# Nanobody substitutions against a PqqD family protein

Target, a PqqD family protein from Betaproteobacteria: MKVSIPDSVLSTELHDEGVLLNLETGEYFGLDGVGMEMWKLLRANGDVGAARAALLEQYDVAEDVLAKDLDELIAKLAERKLLVVADE

Starting binder, a nanobody (VHH), numbered sequentially like the target: QVQLVESGGGLVQAGGTLKLSCAASGSTSSIRDMAWYRQAPGKQRELVASISNRGWIRYADSVKGRFTISKDNAENTLYLRMNSLKPEDTAVYYCKALLAIDDLIPSYWGQGTQVTVSS

Here is the predicted structure of the unmutated complex.
């Protein structure tokens, strides 16, 4: 599965906390530490599989928990137009 | 409305062990993540370890294999067991809690506890 981040989406981060803001729509979303890392990996790769692999290397977390949490974040950000989901 | 109180810091010889505690009080049921940060003189505050309420644990590369983060949910207390301490681990260690309140994620910090590792 592939995702993309619109160029209009800005982020600010301090101590693994962050806020995403879409300048064109005014949508925003606050991210916790795990969420901010997920977003950075999705922004860098666009490939959800690659992001999942990188998260498994950085975190000690059950793979099913990771998959569910990552899918939930993607859905929330897509709803707010802070990322776009593409079919593969 | 979360208060964090760190304890367990002190002076220890290199190679030694220390256990830090961070007691959380107040609206603790809203805590999503807790973490330990540290700040050495002249440096920026850096993540040491984090643990989420969903079981996500992360360590800084410099402490992997030496430090262990854990949380007692019944006591709302975060721990950091530090083994094989080195002089470069000398810093003020801060506890941080992230809360989820609707779409806002406020954070709270403790006042810090000093850890000094002598050679």
């Amino acid at each position: 599965m592939k995702v993309s981040i619109p160029d209009s989406v800005l982020s600010t981060e301090l101590h693994d906390e962050g806020v995403l803001l879409n300048l064109e729509t005014g949508e925003y979303f606050g991210l916790d530490g795990v969420g901010m890392e997920m977003w950075k990996l999705l922004r860098a790769n666009g490939d959800v599989g690659a992001a999942r692999a990188a998260l498994l290397e950085q975190y000690d977390v059950a793979e099913d928990v990771l998959a569910k949490d990552l899918d939930e974040l993607i859905a929330k950000l897509a709803e707010r137009k802070l990322l776009v989901v593409a079919d593969e | 409305q979360v208060q964090l109180v760190e304890s367990g810091g002190g002076l220890v010889q290199a190679g030694g062990t220390l256990k830090l505690s961070c007691a959380a009080s107040g609206s603790t049921s809203s805590i999503r993540d807790m973490a330990w940060y540290r700040q050495a003189p002249g440096k920026q505050r850096e993540l040491v370890a984090s643990i989420s309420n969903r079981g996500w644990i992360r360590y800084a590369d410099s402490v992997k294999g030496r430090f262990t983060i854990s949380k007692d949910n019944a006591e709302n207390t975060l721990y950091l067991r530090m083994n094989s301490l080195k002089p470069e681990d000398t810093a003020v260690y801060y506890c941080k809690a992230l809360l989820a309140i609707d779409d806002l994620i406020p954070s709270y910090w403790g006042q810090g506890t000093q850890v000094t590792v002598s050679s």

None of these binders was made or assayed, and all structures and effects on binding are computed predictions.

1. The first mutant, W56→V, exchanged a large aromatic side chain in the binder's CDR2 for a small, branched one. The starting design, which served as the running best, had no reliable placement on the target, so W56 had no known partners. In the prediction, W56→V appeared to impair binding. The mutant could not be placed reliably either, leaving no contacts to explain the result, and the substitution was dropped.

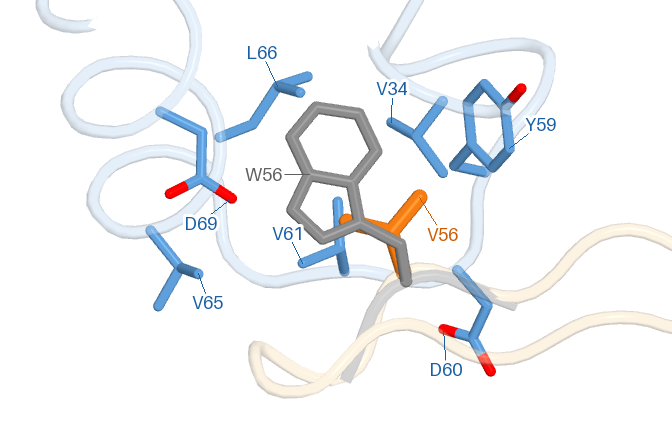
Close-up of binder W56→V with target V34, Y59, V61, L66 and D69 among the residues drawn, showing the old side chain in gray, the new one in orange and the target's residues in blue. These views use one predicted model apiece and draw its polar contacts as dashes; the text follows the consensus of the predictions, so the two can differ.

2. W56→P replaced the same tryptophan, its partners unknown, with a residue that restricts the backbone and lacks an amide hydrogen. When it was introduced into the running best, predicted binding declined. The binding mode remained uncertain. Proline may have distorted CDR2, but losing the aromatic ring could account for this result and the valine one alike.

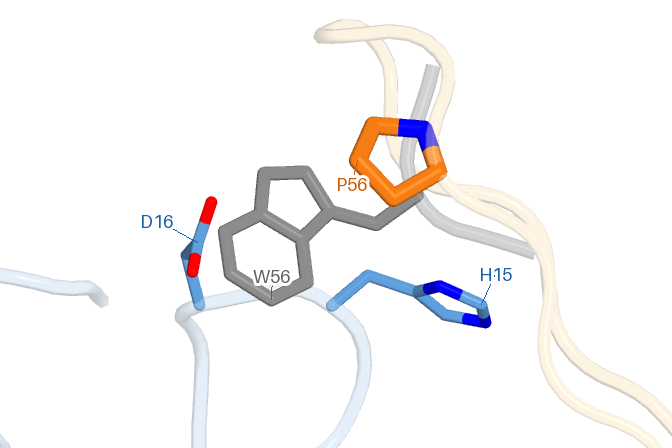
Binder W56→P with target H15 and D16, the old binder laid onto the new pose.

3. R58→L swapped a long, positively charged CDR2 side chain, to which no contacts could be assigned, for a hydrophobic one. The R58→L variant looked like a worse binder than the running best in the model. It too lacked a dependable pose. The target sequence is rich in acidic residues, so giving up a positive charge may have been unfavorable.

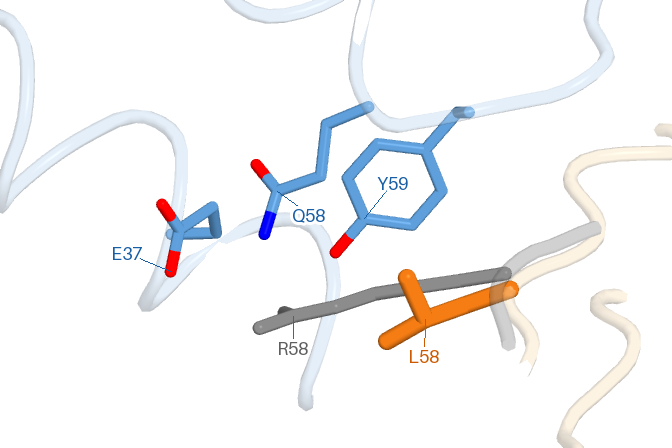
Binder R58→L with target E37, Q58 and Y59.

4. I57→N put a polar amide in place of a CDR2 isoleucine that had no established contacts. Following I57→N, the complex showed impaired predicted binding. No trustworthy interface emerged. Asparagine is less suited than isoleucine to an extended backbone, so the cost may have arisen within the binder.

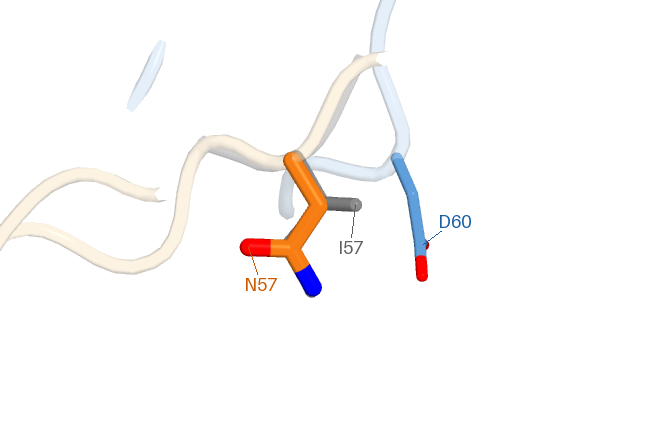
Binder I57→N with target D60.

5. W56→H kept an aromatic ring and a possible hydrogen-bond donor at this CDR2 position, in a smaller, more polar form. What the tryptophan touched was still undefined. W56→H appeared to weaken modelled binding. The mutant's position on the target was unresolved, but the result suggested that a small ring could not stand in for the whole indole.

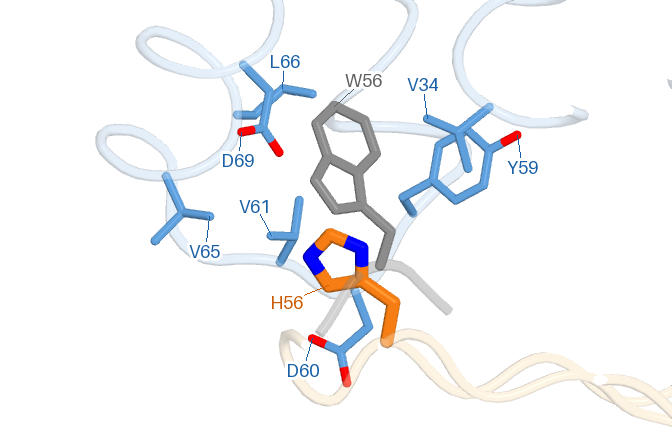
Binder W56→H with target residues including V34, Y59, V61, L66 and D69.

6. I57→T preserved the β-branching of isoleucine, whose partners were unknown, while shortening the side chain and adding a hydroxyl. With this substitution in the running best, predicted binding fell. The model again offered no dependable contacts. Branching alone was apparently not enough to replace isoleucine.

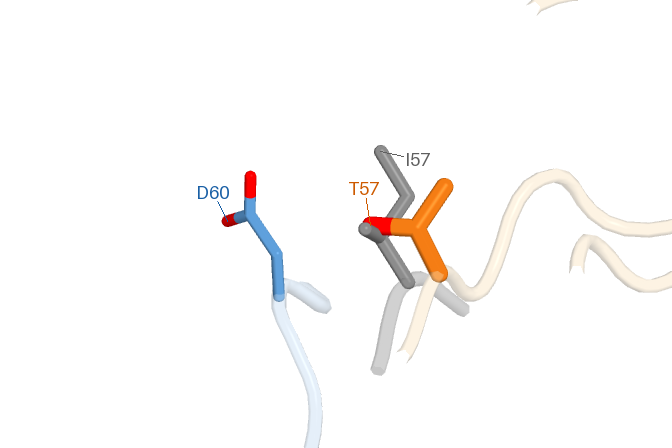
Binder I57→T with target D60.

7. I105→W placed a bulky aromatic side chain in CDR3, where the isoleucine had no identifiable target contacts. The I105→W variant was predicted to be a poorer binder than the running best. Its pose was also uncertain, so a poor fit of the larger side chain was only a possible explanation.

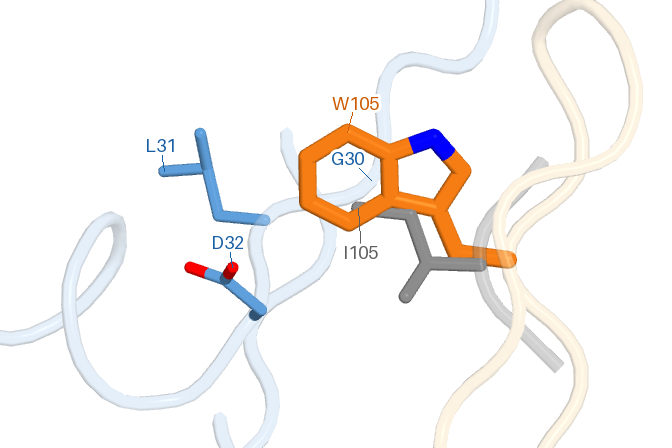
Binder I105→W with target G30, L31 and D32.

8. I57→M kept this CDR2 position hydrophobic but made the side chain unbranched and flexible. The isoleucine still had no assigned partners. Following I57→M, computed binding was impaired, and the complex remained ill-defined. Taken with asparagine and threonine, this suggested that isoleucine's combination of shape and hydrophobicity mattered, though no contacts showed why.

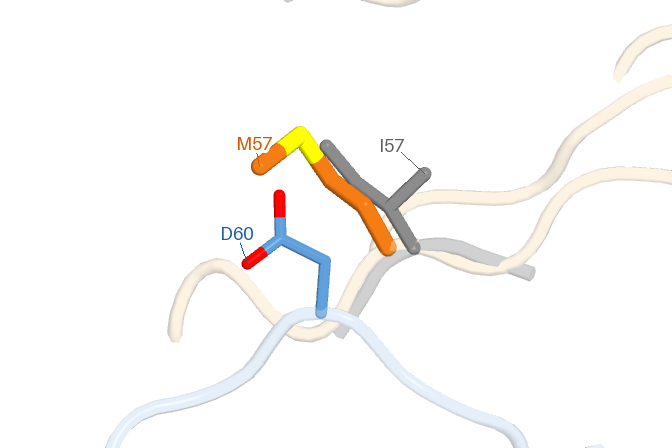
Binder I57→M with target D60.

9. R58→I replaced the CDR2 arginine, its contacts undetermined, with a β-branched hydrophobic residue. The substitution appeared to reduce predicted binding. No reliable pose was found. Leucine and isoleucine both lack arginine's charge, reach and hydrogen-bond donors, and any of those losses might have been responsible.

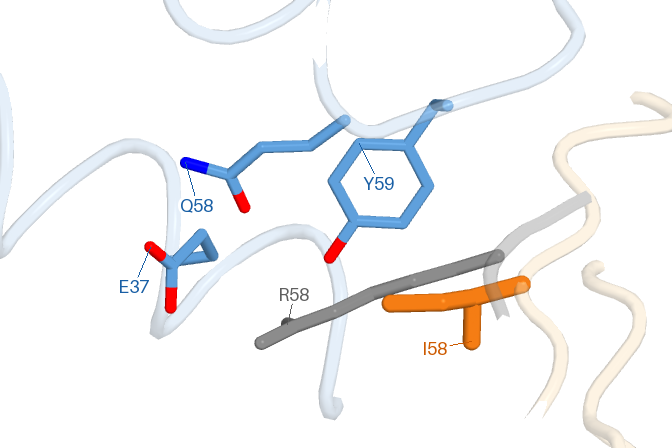
Binder R58→I with target E37, Q58 and Y59.

10. W56→S reduced the CDR2 tryptophan, still without known partners, to a small polar residue. When it was introduced into the running best, modelled binding declined. The mutant had no settled position on the target. Valine, proline, histidine and serine differ widely in chemistry but are all smaller than tryptophan, which pointed to a need for its large surface. The starting design remained the running best.

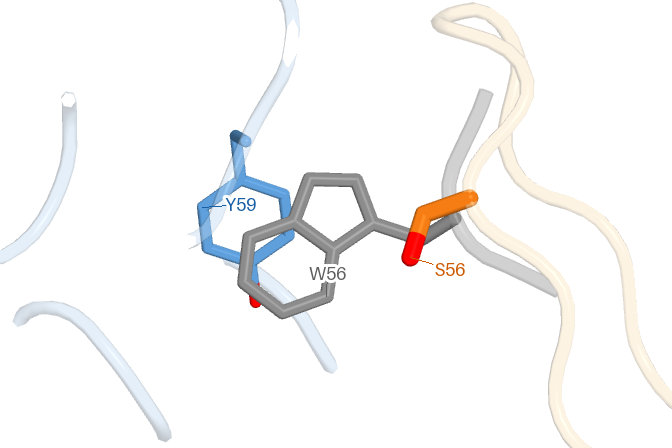
Binder W56→S with target Y59, the old binder laid onto the new pose.

11. P106→E exchanged a rigid CDR3 proline, for which no contacts could be defined, for a flexible, acidic residue. The P106→E variant looked like a far better binder than the running best in the prediction, and it was carried forward. The binder now had a defined pose, yet E106 made no consistent contact with the target, so its own contacts did not explain the gain. Removing the proline may have let CDR3 adopt a shape that fitted the target. With only glutamate tried here, that effect could not be separated from the added charge.

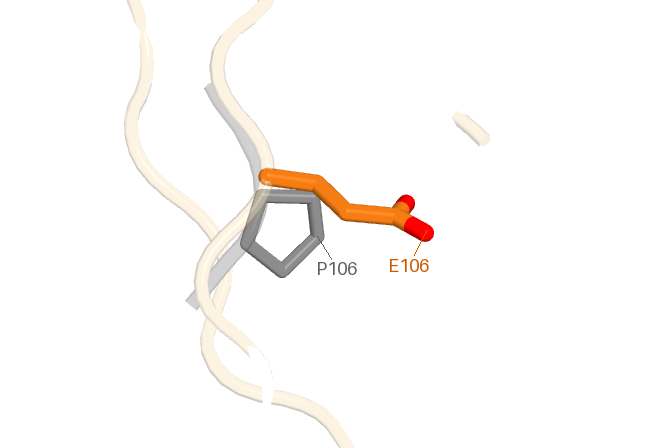
Binder P106→E, with no target residue close enough to be drawn.

12. D33→E lengthened an acidic side chain in the binder's CDR1 by one methylene. Binder D33 had rested against target D32, despite their like charges, and hydrogen-bonded to the backbone of target G33. Following D33→E, the complex showed greatly improved predicted binding, and D33→E/P106→E became the running best. E33 kept those interactions, packed against target G33 and added a hydrogen bond to the backbone of target V34. Both G33 and V34 lie at the start of a helix, where free backbone amides can welcome a carboxylate, and the longer side chain probably capped this helix end more fully. Elsewhere, binder Y37 gained a hydrogen bond to target D16, while binder L104 and I105 came to rest on target V19 and D32, respectively.

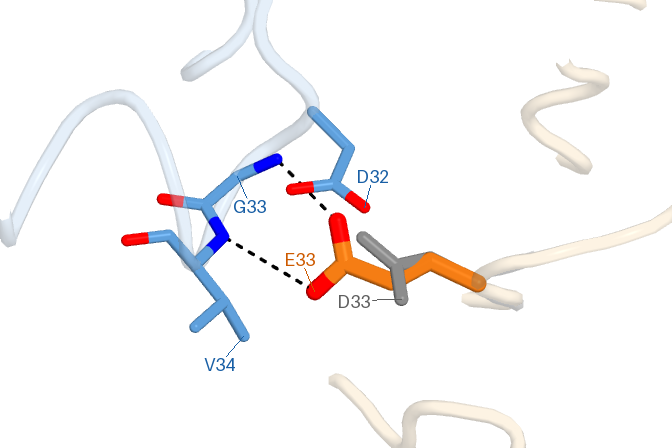
Binder D33→E with target D32, G33 and V34.

13. W56→P was tried again, this time in the D33→E/P106→E background. Here binder W56 nestled among target V34, M38, L55, Y59, V61 and L66, and it both touched and hydrogen-bonded to target D69. W56→P appeared to impair predicted binding severely and was not kept. The mutant could no longer be placed reliably on the target. Tryptophan seemed to act as an anchor, filling a mostly hydrophobic pocket while offering its ring NH to an acidic residue. Proline could do neither, and the same need for a large side chain would fit the earlier valine, histidine and serine results.

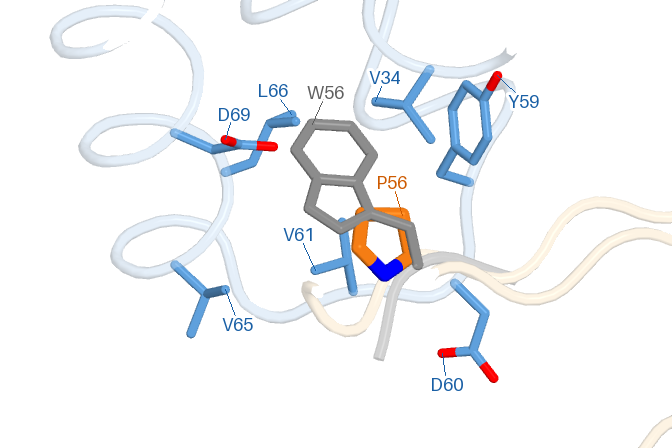
Binder W56→P with target residues including V34, Y59, V61, L66 and D69.

14. S107→A removed a CDR3 hydroxyl that had hydrogen-bonded to target E17. When it was introduced into the running best, predicted binding improved, and the substitution was retained. A107 only grazed E17, but the surrounding contacts shifted. Binder K96 gained a salt bridge to target D16, and binder I105 now packed against target E17. On the other hand, binder Y37 and K96 lost their hydrogen bonds to the backbone of target H15, and binder E33 came near the like charge of target D16. Releasing E17 may have allowed this stretch of the target to settle into an arrangement worth more than the lost hydrogen bonds.

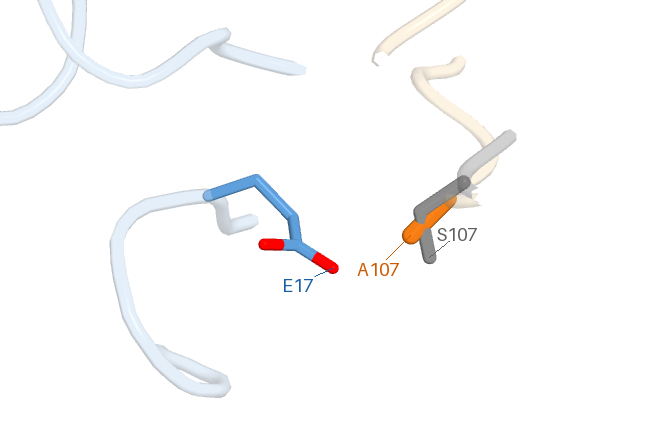
Binder S107→A with target E17.

15. R54→P placed a proline in CDR2. Binder R54 had lain against target V65 and formed a salt bridge with target D69, although it was also near the positive charge of target K68. The R54→P variant looked like a much worse binder than the running best in the model and was discarded. P54 made only marginal contact with V65 and D69, and binder E33 no longer packed against target G33. Losing the salt bridge and the packing probably outweighed any relief from K68. Proline may also have altered the loop that presents binder W56.

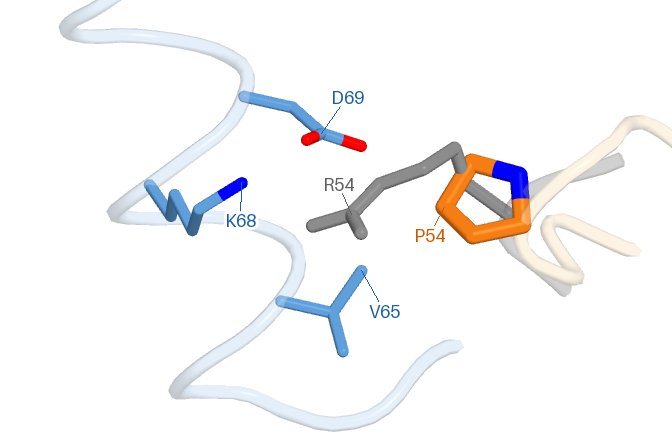
Binder R54→P with target V65, K68 and D69.

16. I105→L moved the branch point of a CDR3 side chain without changing its volume. Binder I105 had packed against target E17, G30, L31 and D32. Following I105→L, the complex showed sharply impaired predicted binding, and the running best stood. L105 kept its contacts with L31 and D32 but lost those with E17 and G30, and the salt bridge from binder R32 to target D32 disappeared. Binder Y37 and K96 regained their hydrogen bonds to the backbone of target H15, and binder E33 was no longer close to target D16 or D32, but these changes evidently did not compensate. Since tryptophan had also fared worse here, the site seemed to require isoleucine's particular shape as well as its hydrophobicity.

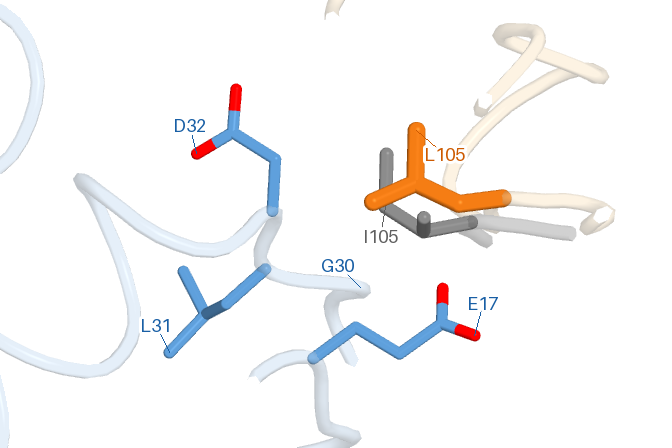
Binder I105→L with target E17, G30, L31 and D32.

The best design overall was D33→E/P106→E/S107→A. It had a confidently modelled interface and was predicted to bind far better than the starting design.

Final sequence: QVQLVESGGGLVQAGGTLKLSCAASGSTSSIREMAWYRQAPGKQRELVASISNRGWIRYADSVKGRFTISKDNAENTLYLRMNSLKPEDTAVYYCKALLAIDDLIEAYWGQGTQVTVSS

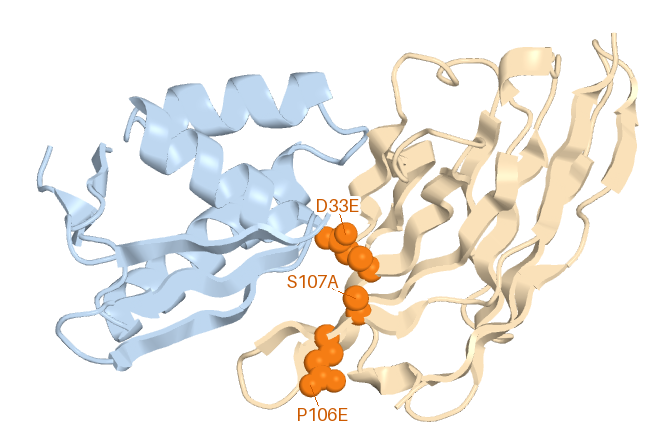
The whole final complex, with the target in pale blue, the binder in pale orange and the side chains that differ from the start as orange spheres.

Against this target, the predictions favored a large aromatic anchor at binder position 56, where tryptophan filled the pocket around target V34, M38, L55, Y59, V61 and L66 and hydrogen-bonded to target D69. They favored arginine on either side of it, with binder R54 pairing with target D69 and binder R58 with target E37. Isoleucine was preferred at binder position 57, whose backbone hydrogen-bonded to that of target D60, although positions 57 and 58 were varied only while the pose was uncertain. At binder position 33, glutamate was favored over aspartate, apparently because it reached the backbone of both target G33 and V34.

In CDR3, the predictions favored isoleucine at 105 against target E17 and G30–D32, glutamate over proline at 106, and alanine over serine at 107. Other contacts supported the modelled interface but were never tested by substitution. Binder R32 formed a salt bridge with target D32, binder K96 with target D16 and E17, and binder D103 with target R80, while binder L104 packed against target V19 and Y28. The changes to avoid, as predicted, were smaller residues at binder position 56, proline at 54, 56 or 106, hydrophobic replacements for R58, and departures from isoleucine at 57 or 105, even ones as conservative as I105→L.